The starting design was a nanobody (VHH) that sat with all three CDR loops against a mostly helical surface of its target, a DUF3791 domain-containing protein from Bacteroidales.

Starting nanobody: QGQLVESGGGLVQPGGSLRLSCADAGDLFSIRTMAWYRQAPGKERELVARISSGGSTNYADFVKGRFTISRDNAKSTLYLQMNSLKPEDTAMYYCARRDFDPETLEKYDYWGQGTRVTVSA

Target: MVSAKIEYIIMLIKLFARHFGLSFQQAYRYVSIHQGIEYAEQHYNVLHTLSFEDQVEGLATYCHKKGGTLI

Computed backbone of the complex, before any changes:
């Protein structure tokens, strides 16, 4: 289904938000600014098969490489 | 990025306790799996304990409830509480961080320099 990838990305951002204590809107803005949406799209076929912890770690690491800083 | 700096090692008598600390200078500590390993002279490095980003713990069989791994994400610090120490626990203890390459999706361990624990009468 065309929406499966979109639903996946929304779920991943929710997991990211929960892990970092952010609202969904804050997490979405942060991830989007640091090219994390593109990352999740580009790596979808493998990324979504990993554990949720690894998926969040991958997204956070990528966003950090693109200049993001969370803490 | 980020250094791992272990501390808290030392000389202790059998039955004693030590608390090891590992400070992670990086800003991604909260999402990393962290572990303690040890290496006694003439032996291979072996896992002592592992803690996931979600707090799930895993211990080597030889620990038998004597050691407790914990993490403080606010301080980016990993701990190992070691109780009921035995001479066979004498080793160099290493902090390890499981790093993740987000583009290759490969995982690898990044190691600290270690802190020495000596248990002798």
């Amino acid at each position: 289904m065309v929406s499966a990838k979109i639903e996946y990305i929304i779920m991943l951002i929710k997991l990211f938000a929960r892990h970092f204590g952010l609202s969904f809107q804050q997490a979405y803005r942060y991830v989007s600014i640091h090219q994390g949406i593109e990352y999740a799209e580009q790596h979808y076929n493998v990324l979504h098969t990993l554990s949720f912890e690894d998926q969040v770690e991958g997204l956070a690491t990528y966003c950090h490489k693109k200049g993001g800083t969370l803490i | 990025q980020g250094q791992l700096v272990e501390s808290g090692g030392g000389l202790v008598q059998p039955g004693g306790s030590l608390r090891l600390s590992c400070a992670d200078a990086g800003d991604l500590f909260s999402i990393r799996t962290m572990a303690w390993y040890r290496q006694a002279p003439g032996k291979e490095r072996e896992l002592v304990a592992r803690i996931s980003s979600g707090g799930s713990t895993n211990y080597a069989d030889f620990v038998k409830g004597r050691f407790t791994i914990s993490r403080d994400n606010a301080k980016s610090t990993l701990y190992l509480q070691m109780n009921s120490l035995k001479p066979e626990d004498t080793a160099m203890y290493y902090c390890a961080r499981r790093d993740f390459d987000p583009e290759t999706l490969e995982k690898y361990d990044y190691w600290g320099q270690g802190t020495r624990v000596t248990v002798s009468a």

All structures and effects on binding described here were computed, and none was tested by experiment. Residues are numbered sequentially along each chain, without an antibody numbering scheme.

In CDR1, L28 lay against target H64, I31 rested on target F20 and A60, and R32 hydrogen-bonded to target T61. CDR2 contributed a hydrogen bond from S52 to target E53. In CDR3, F100 packed against target L50, D54 and G58, while P102 nestled among target Y39, T61 and Y62, its backbone hydrogen-bonded to Y39. Further along that loop, E103 touched target Y62 and formed a salt bridge with K65, L105 met target V46, and K107 paired with target D54.

Round 1 made I31→N in CDR1, and the model reported severely impaired binding. The isoleucine had rested on target F20 and A60, whereas the asparagine variant could not be placed reliably on the target. A small polar amide probably suited this nonpolar patch poorly, though there were no new contacts to confirm it. The starting design remained the parent sequence.

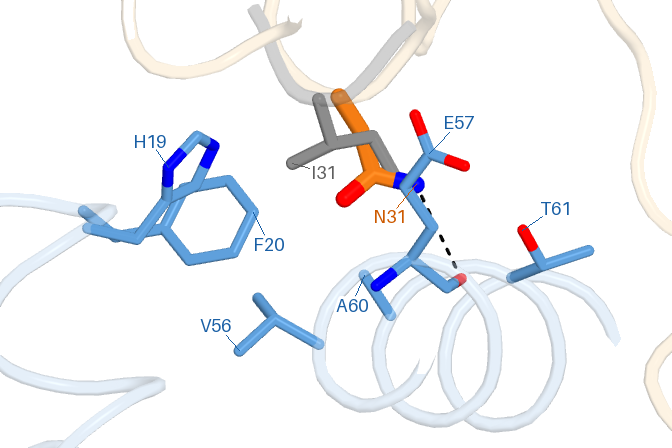
I31→N is shown with the old side chain in gray, the new one in orange, and target residues including F20, E57 and A60 in blue. These views use one predicted model apiece and draw its polar contacts as dashes; some don't hold up in repeat predictions, and the text doesn't count them.

In round 2, F100→H in CDR3 was predicted to underperform the parent sequence. The phenyl ring had covered target L50, D54 and G58; with histidine, no dependable binding arrangement emerged. The smaller, more polar ring may have been a poor substitute for that nonpolar cover, and F100 stayed.

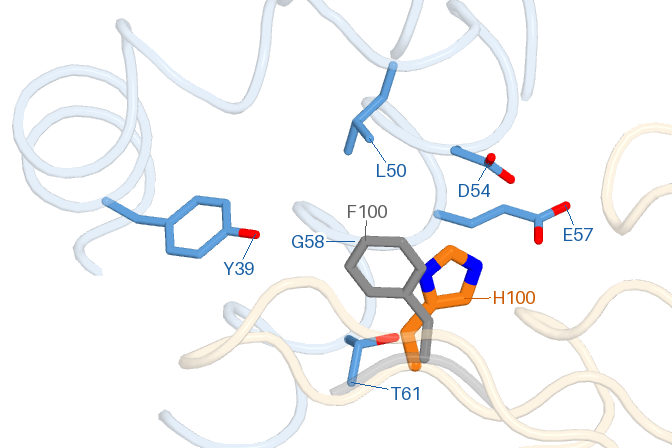
F100→H is shown with target residues including L50, D54 and G58.

The round 3 variant, G54→P in CDR2, came out about level in predicted affinity. Neither residue held a lasting contact with the target, and the loop apparently accommodated proline's more restricted backbone. The mutation was not carried forward.

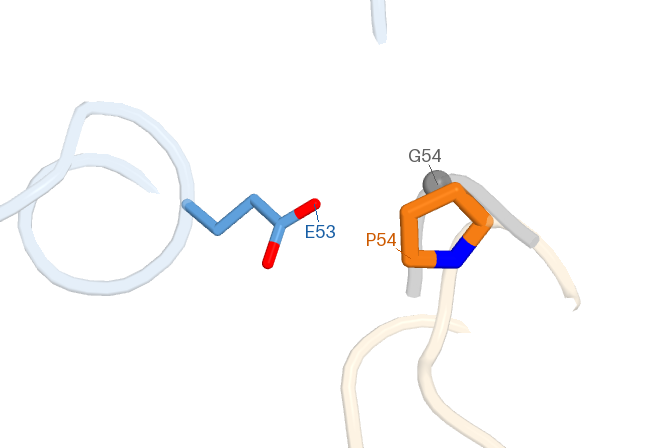
G54→P is shown with target E53.

When round 4 made I31→Y, modelled binding stayed about where it was. The tyrosine kept target A60, gave up F20, and reached H64 and L70, hydrogen-bonding to the latter's backbone. Binder S53 also gained packing and a hydrogen bond with target E57. The new contacts may only have compensated for the lost fit against F20, and the parent sequence was retained.

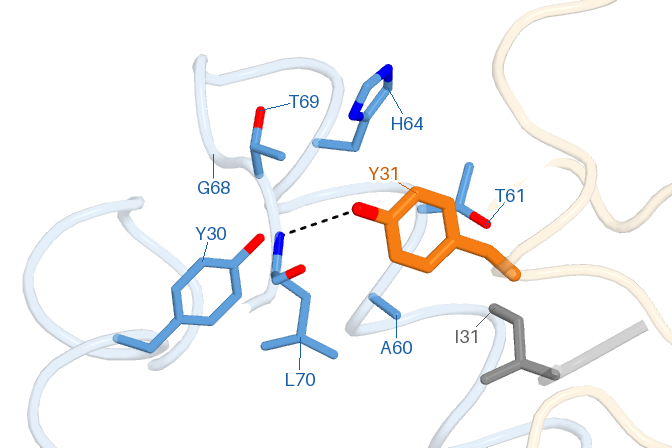
I31→Y is shown with target residues including A60, H64 and L70.

For S52→G in CDR2, in round 5, the model reported essentially unaltered binding. Removing the hydroxyl removed the hydrogen bond to target E53, while the backbone of binder F100 gained one to target E57. Either the serine's bond was worth little or the gain offset it. The serine was kept.

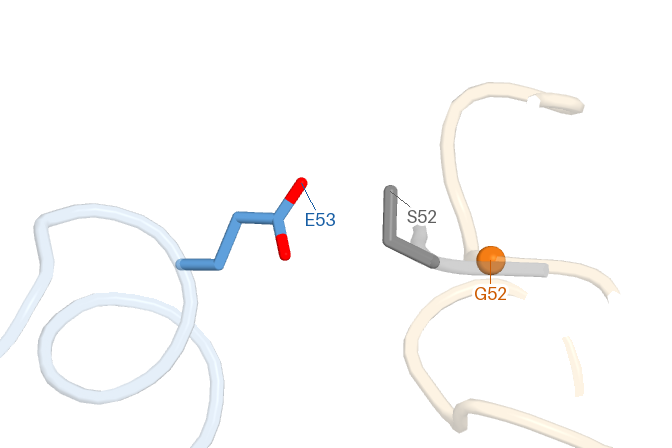
S52→G is shown with target E53.

In round 6, K107→Y in CDR3 was predicted to outperform the parent sequence. Both residues packed against target D54, but the lysine's salt bridge gave way to a hydrogen bond. Elsewhere, binder D27 met target H64, binder S30 hydrogen-bonded to target H19, and binder D99 came near the like-charged target E57. A stiff ring with a hydroxyl may have seated the loop better than a flexible lysine, although the CDR1 contacts could also have helped. This variant became the parent sequence.

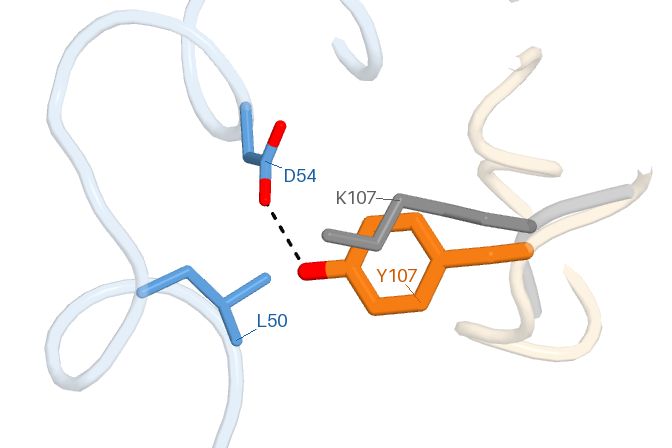
K107→Y is shown with target L50 and D54.

The round 7 variant, F100→Y, showed a loss of predicted affinity. In the new parent sequence, F100 lay against target L50, E57 and G58, with a backbone hydrogen bond to E57. Tyrosine lost L50 and that bond, and binder Y107 stopped packing against target D54. Binder R98 gained a salt bridge to target E57 and binder D99 no longer crowded that charge, but this was not enough. The hydroxyl probably fitted badly beside the leucine, and the mutation was dropped.

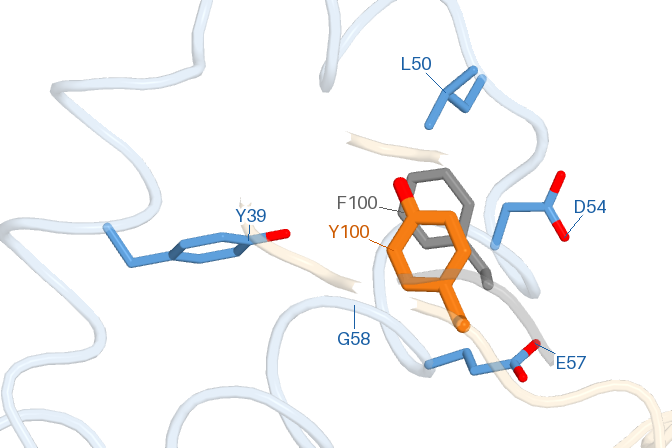
F100→Y is shown with target residues including L50, E57 and G58.

When round 8 made R98→K in CDR3, modelled binding went down sharply. The arginine had formed a salt bridge with target D54, while the lysine only grazed target E57. Hydrogen bonds also disappeared from the backbone of binder S30 to target H19, and from binder S52 and G54 to target E53. Since the charge was unchanged, the reach and branched tip of arginine seemed to matter. R98 stayed.

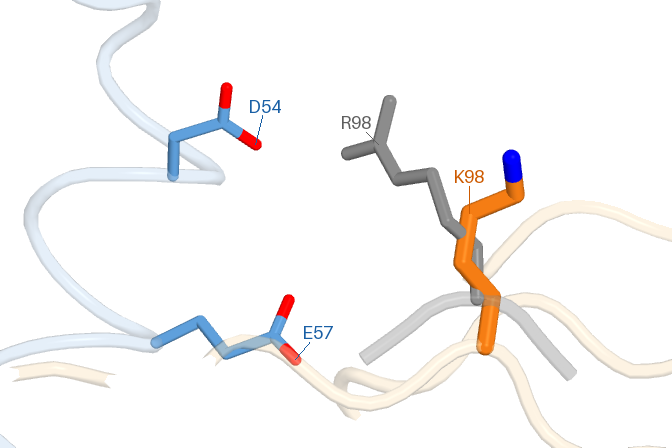
R98→K is shown with target D54 and E57.

For G54→K in round 9, the model reported impaired binding. The glycine's backbone by then hydrogen-bonded to target E53; lysine merely leaned on that residue, without a salt bridge. Binder S52 also lost its bond to E53, and binder D27 left target H64. Contacts gained between binder L28 and target A60, and between binder R98 and target E57, did not compensate. The long side chain may have shifted the loops, and it was not kept.

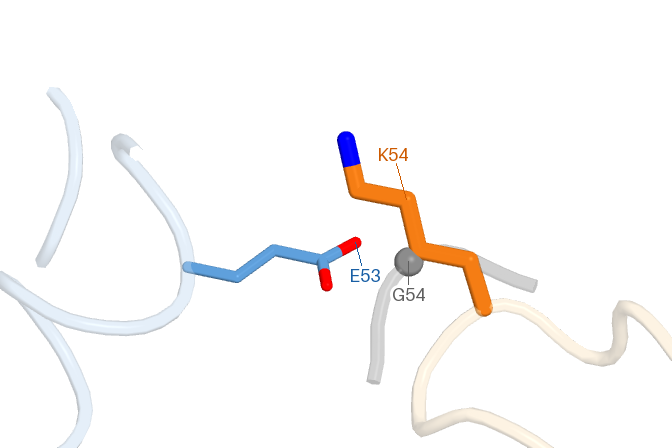
G54→K is shown with target E53.

In round 10, I31→V was predicted to outperform the parent sequence by a wide margin. Isoleucine and valine both lay against target H19, F20 and E57, so the contacts did not explain the gain. One possibility was that valine, a carbon smaller but still nonpolar, fitted the same space more comfortably. V31 joined Y107 in the parent sequence.

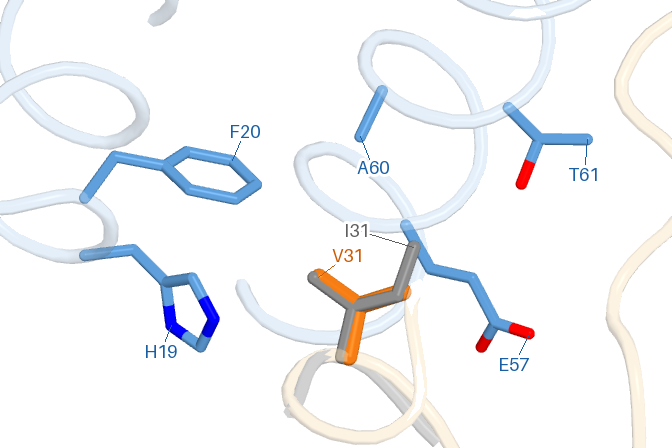
I31→V is shown with target residues including H19, F20 and E57.

The round 11 variant, D101→E in CDR3, showed a gain in predicted affinity. The aspartate had scarcely reached target K65, whereas glutamate formed a salt bridge with it. The extra methylene probably brought the same negative charge within pairing distance. E101 was carried forward.

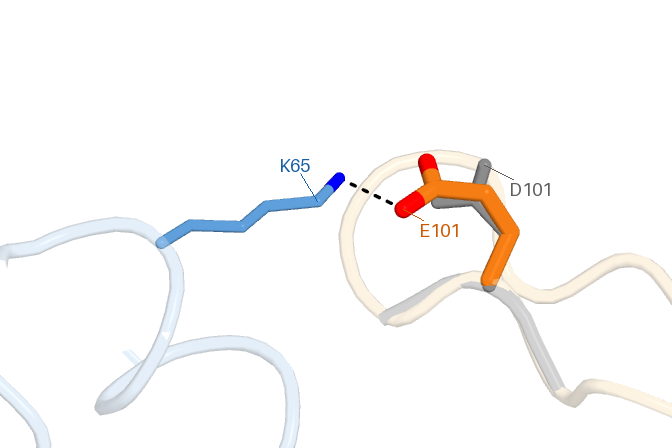
D101→E is shown with target K65.

When round 12 made S56→D in CDR2, modelled binding went down. The serine had no persistent contact with the target, but aspartate put a negative charge close to target E53. Repulsion was the likely cost, suggesting that even a position just outside the interface could do harm. The mutation was discarded.

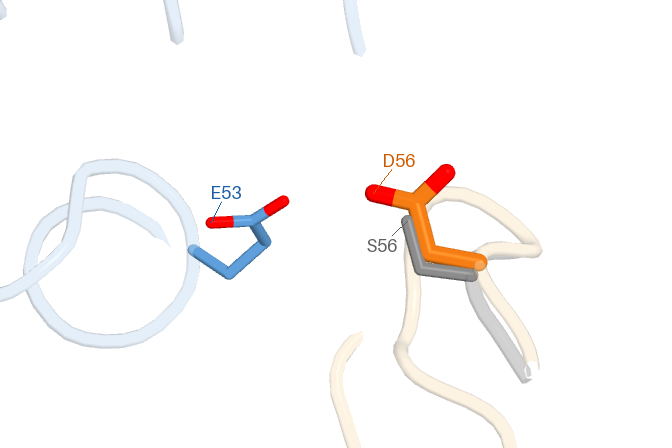
S56→D is shown with target E53.

Round 13 repeated F100→H, now alongside V31, E101 and Y107, and the model reported severely impaired binding. Histidine kept only target G58, losing the packing with L50 and E57 and the backbone bond to E57. Binder Y107 also lost its hydrogen bond to target D54. As with tyrosine, a more polar ring appeared to unsettle both its own site and a neighbouring contact. The phenylalanine remained.

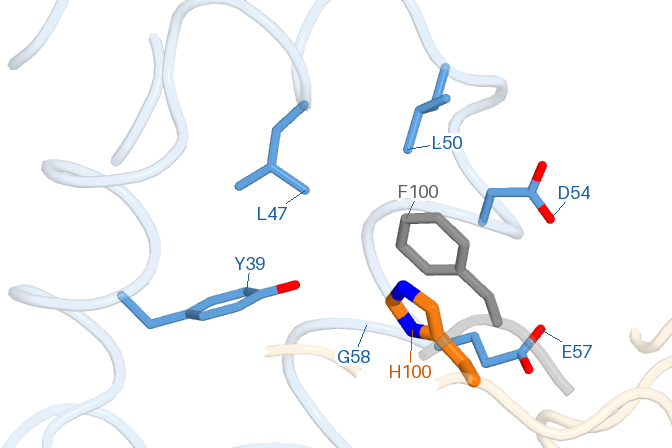
F100→H is shown with target residues including L50, D54, E57 and G58.

In round 14, S52→H was predicted to roughly match the parent sequence. The serine's hydrogen bond to target E53 was reduced to a glancing contact. Together with the earlier glycine result, this suggested that the bond contributed little. The parent sequence was unchanged.

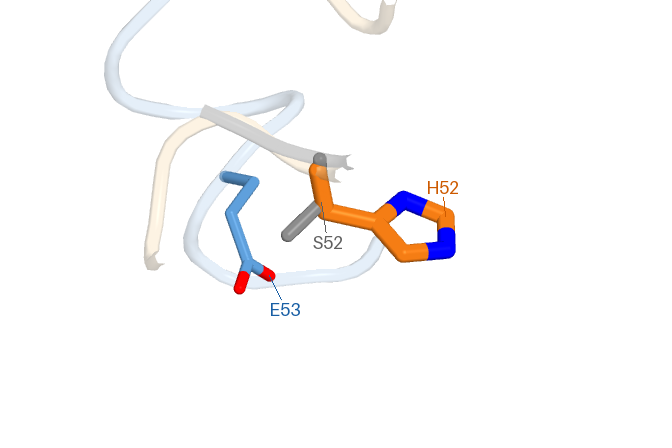
S52→H is shown with target E53.

The round 15 variant, R32→N in CDR1, showed a large loss of predicted affinity. Arginine had linked two target residues, with a salt bridge to E57 and a hydrogen bond to T61. The short, neutral asparagine managed only a hydrogen bond to E57, apparently a poor replacement for the charge and reach. It was not adopted.

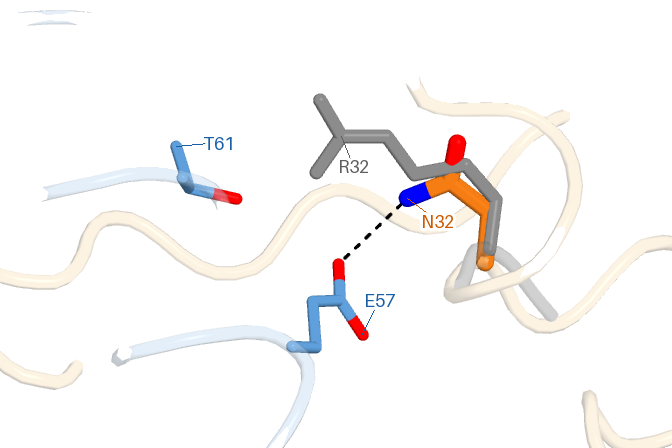
R32→N is shown with target E57 and T61.

When round 16 made R32→Y, modelled binding fell steeply. Tyrosine lay against target E57 but reproduced neither the salt bridge there nor the hydrogen bond to target T61. Binder D99 no longer sat close to E57, which did not rescue the variant. Bulk alone seemed unable to replace arginine, and R32 was kept.

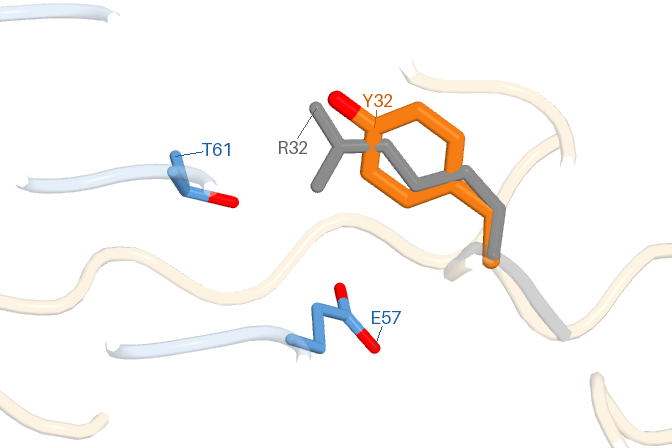
R32→Y is shown with target E57 and T61.

The best design overall was the round 11 variant, carrying I31→V, D101→E and K107→Y. It was predicted to bind far better than the starting nanobody, and its interface was modelled with confidence.

Final nanobody: QGQLVESGGGLVQPGGSLRLSCADAGDLFSVRTMAWYRQAPGKERELVARISSGGSTNYADFVKGRFTISRDNAKSTLYLQMNSLKPEDTAMYYCARRDFEPETLEYYDYWGQGTRVTVSA

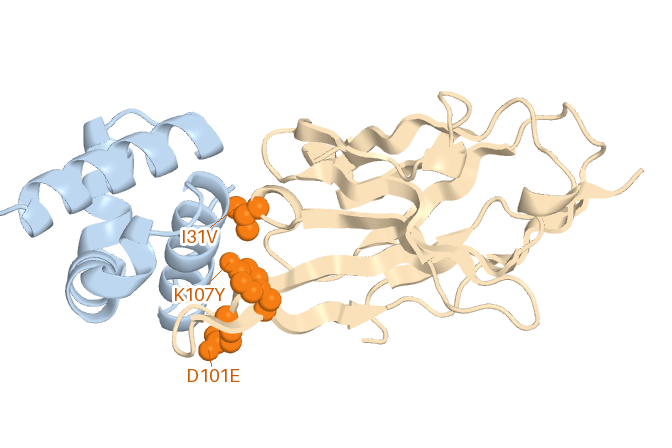
The final complex is shown with the target in pale blue, the binder in pale orange, and the side chains from I31→V, D101→E and K107→Y as orange spheres.

The predictions favored a binder that met the target's acidic helix with arginines, R32 for target E57 and T61, and R98 for target D54 and E57. They also favored nonpolar side chains of particular shapes: phenylalanine at binder position 100, against target L50 and G58, and a compact valine at 31, against target H19 and F20. Tyrosine at binder position 107 suited target D54 better than lysine did, and position 101 preferred an acid long enough to reach target K65. Binder P102, E103 and L105 made contacts in both the starting and final designs but were never mutated, so their importance remained untested.

The predictions disfavored more polar rings at binder position 100, asparagine at 31, the neutral replacements tried at 32, and even lysine at 98. In CDR2, position 52 tolerated both glycine and histidine, but neither charge added near target E53, lysine at 54 or aspartate at 56, was tolerated. Opposite charge alone was thus a poor guide, and the charged side chains that the predictions favored also had the length and shape to reach their partners.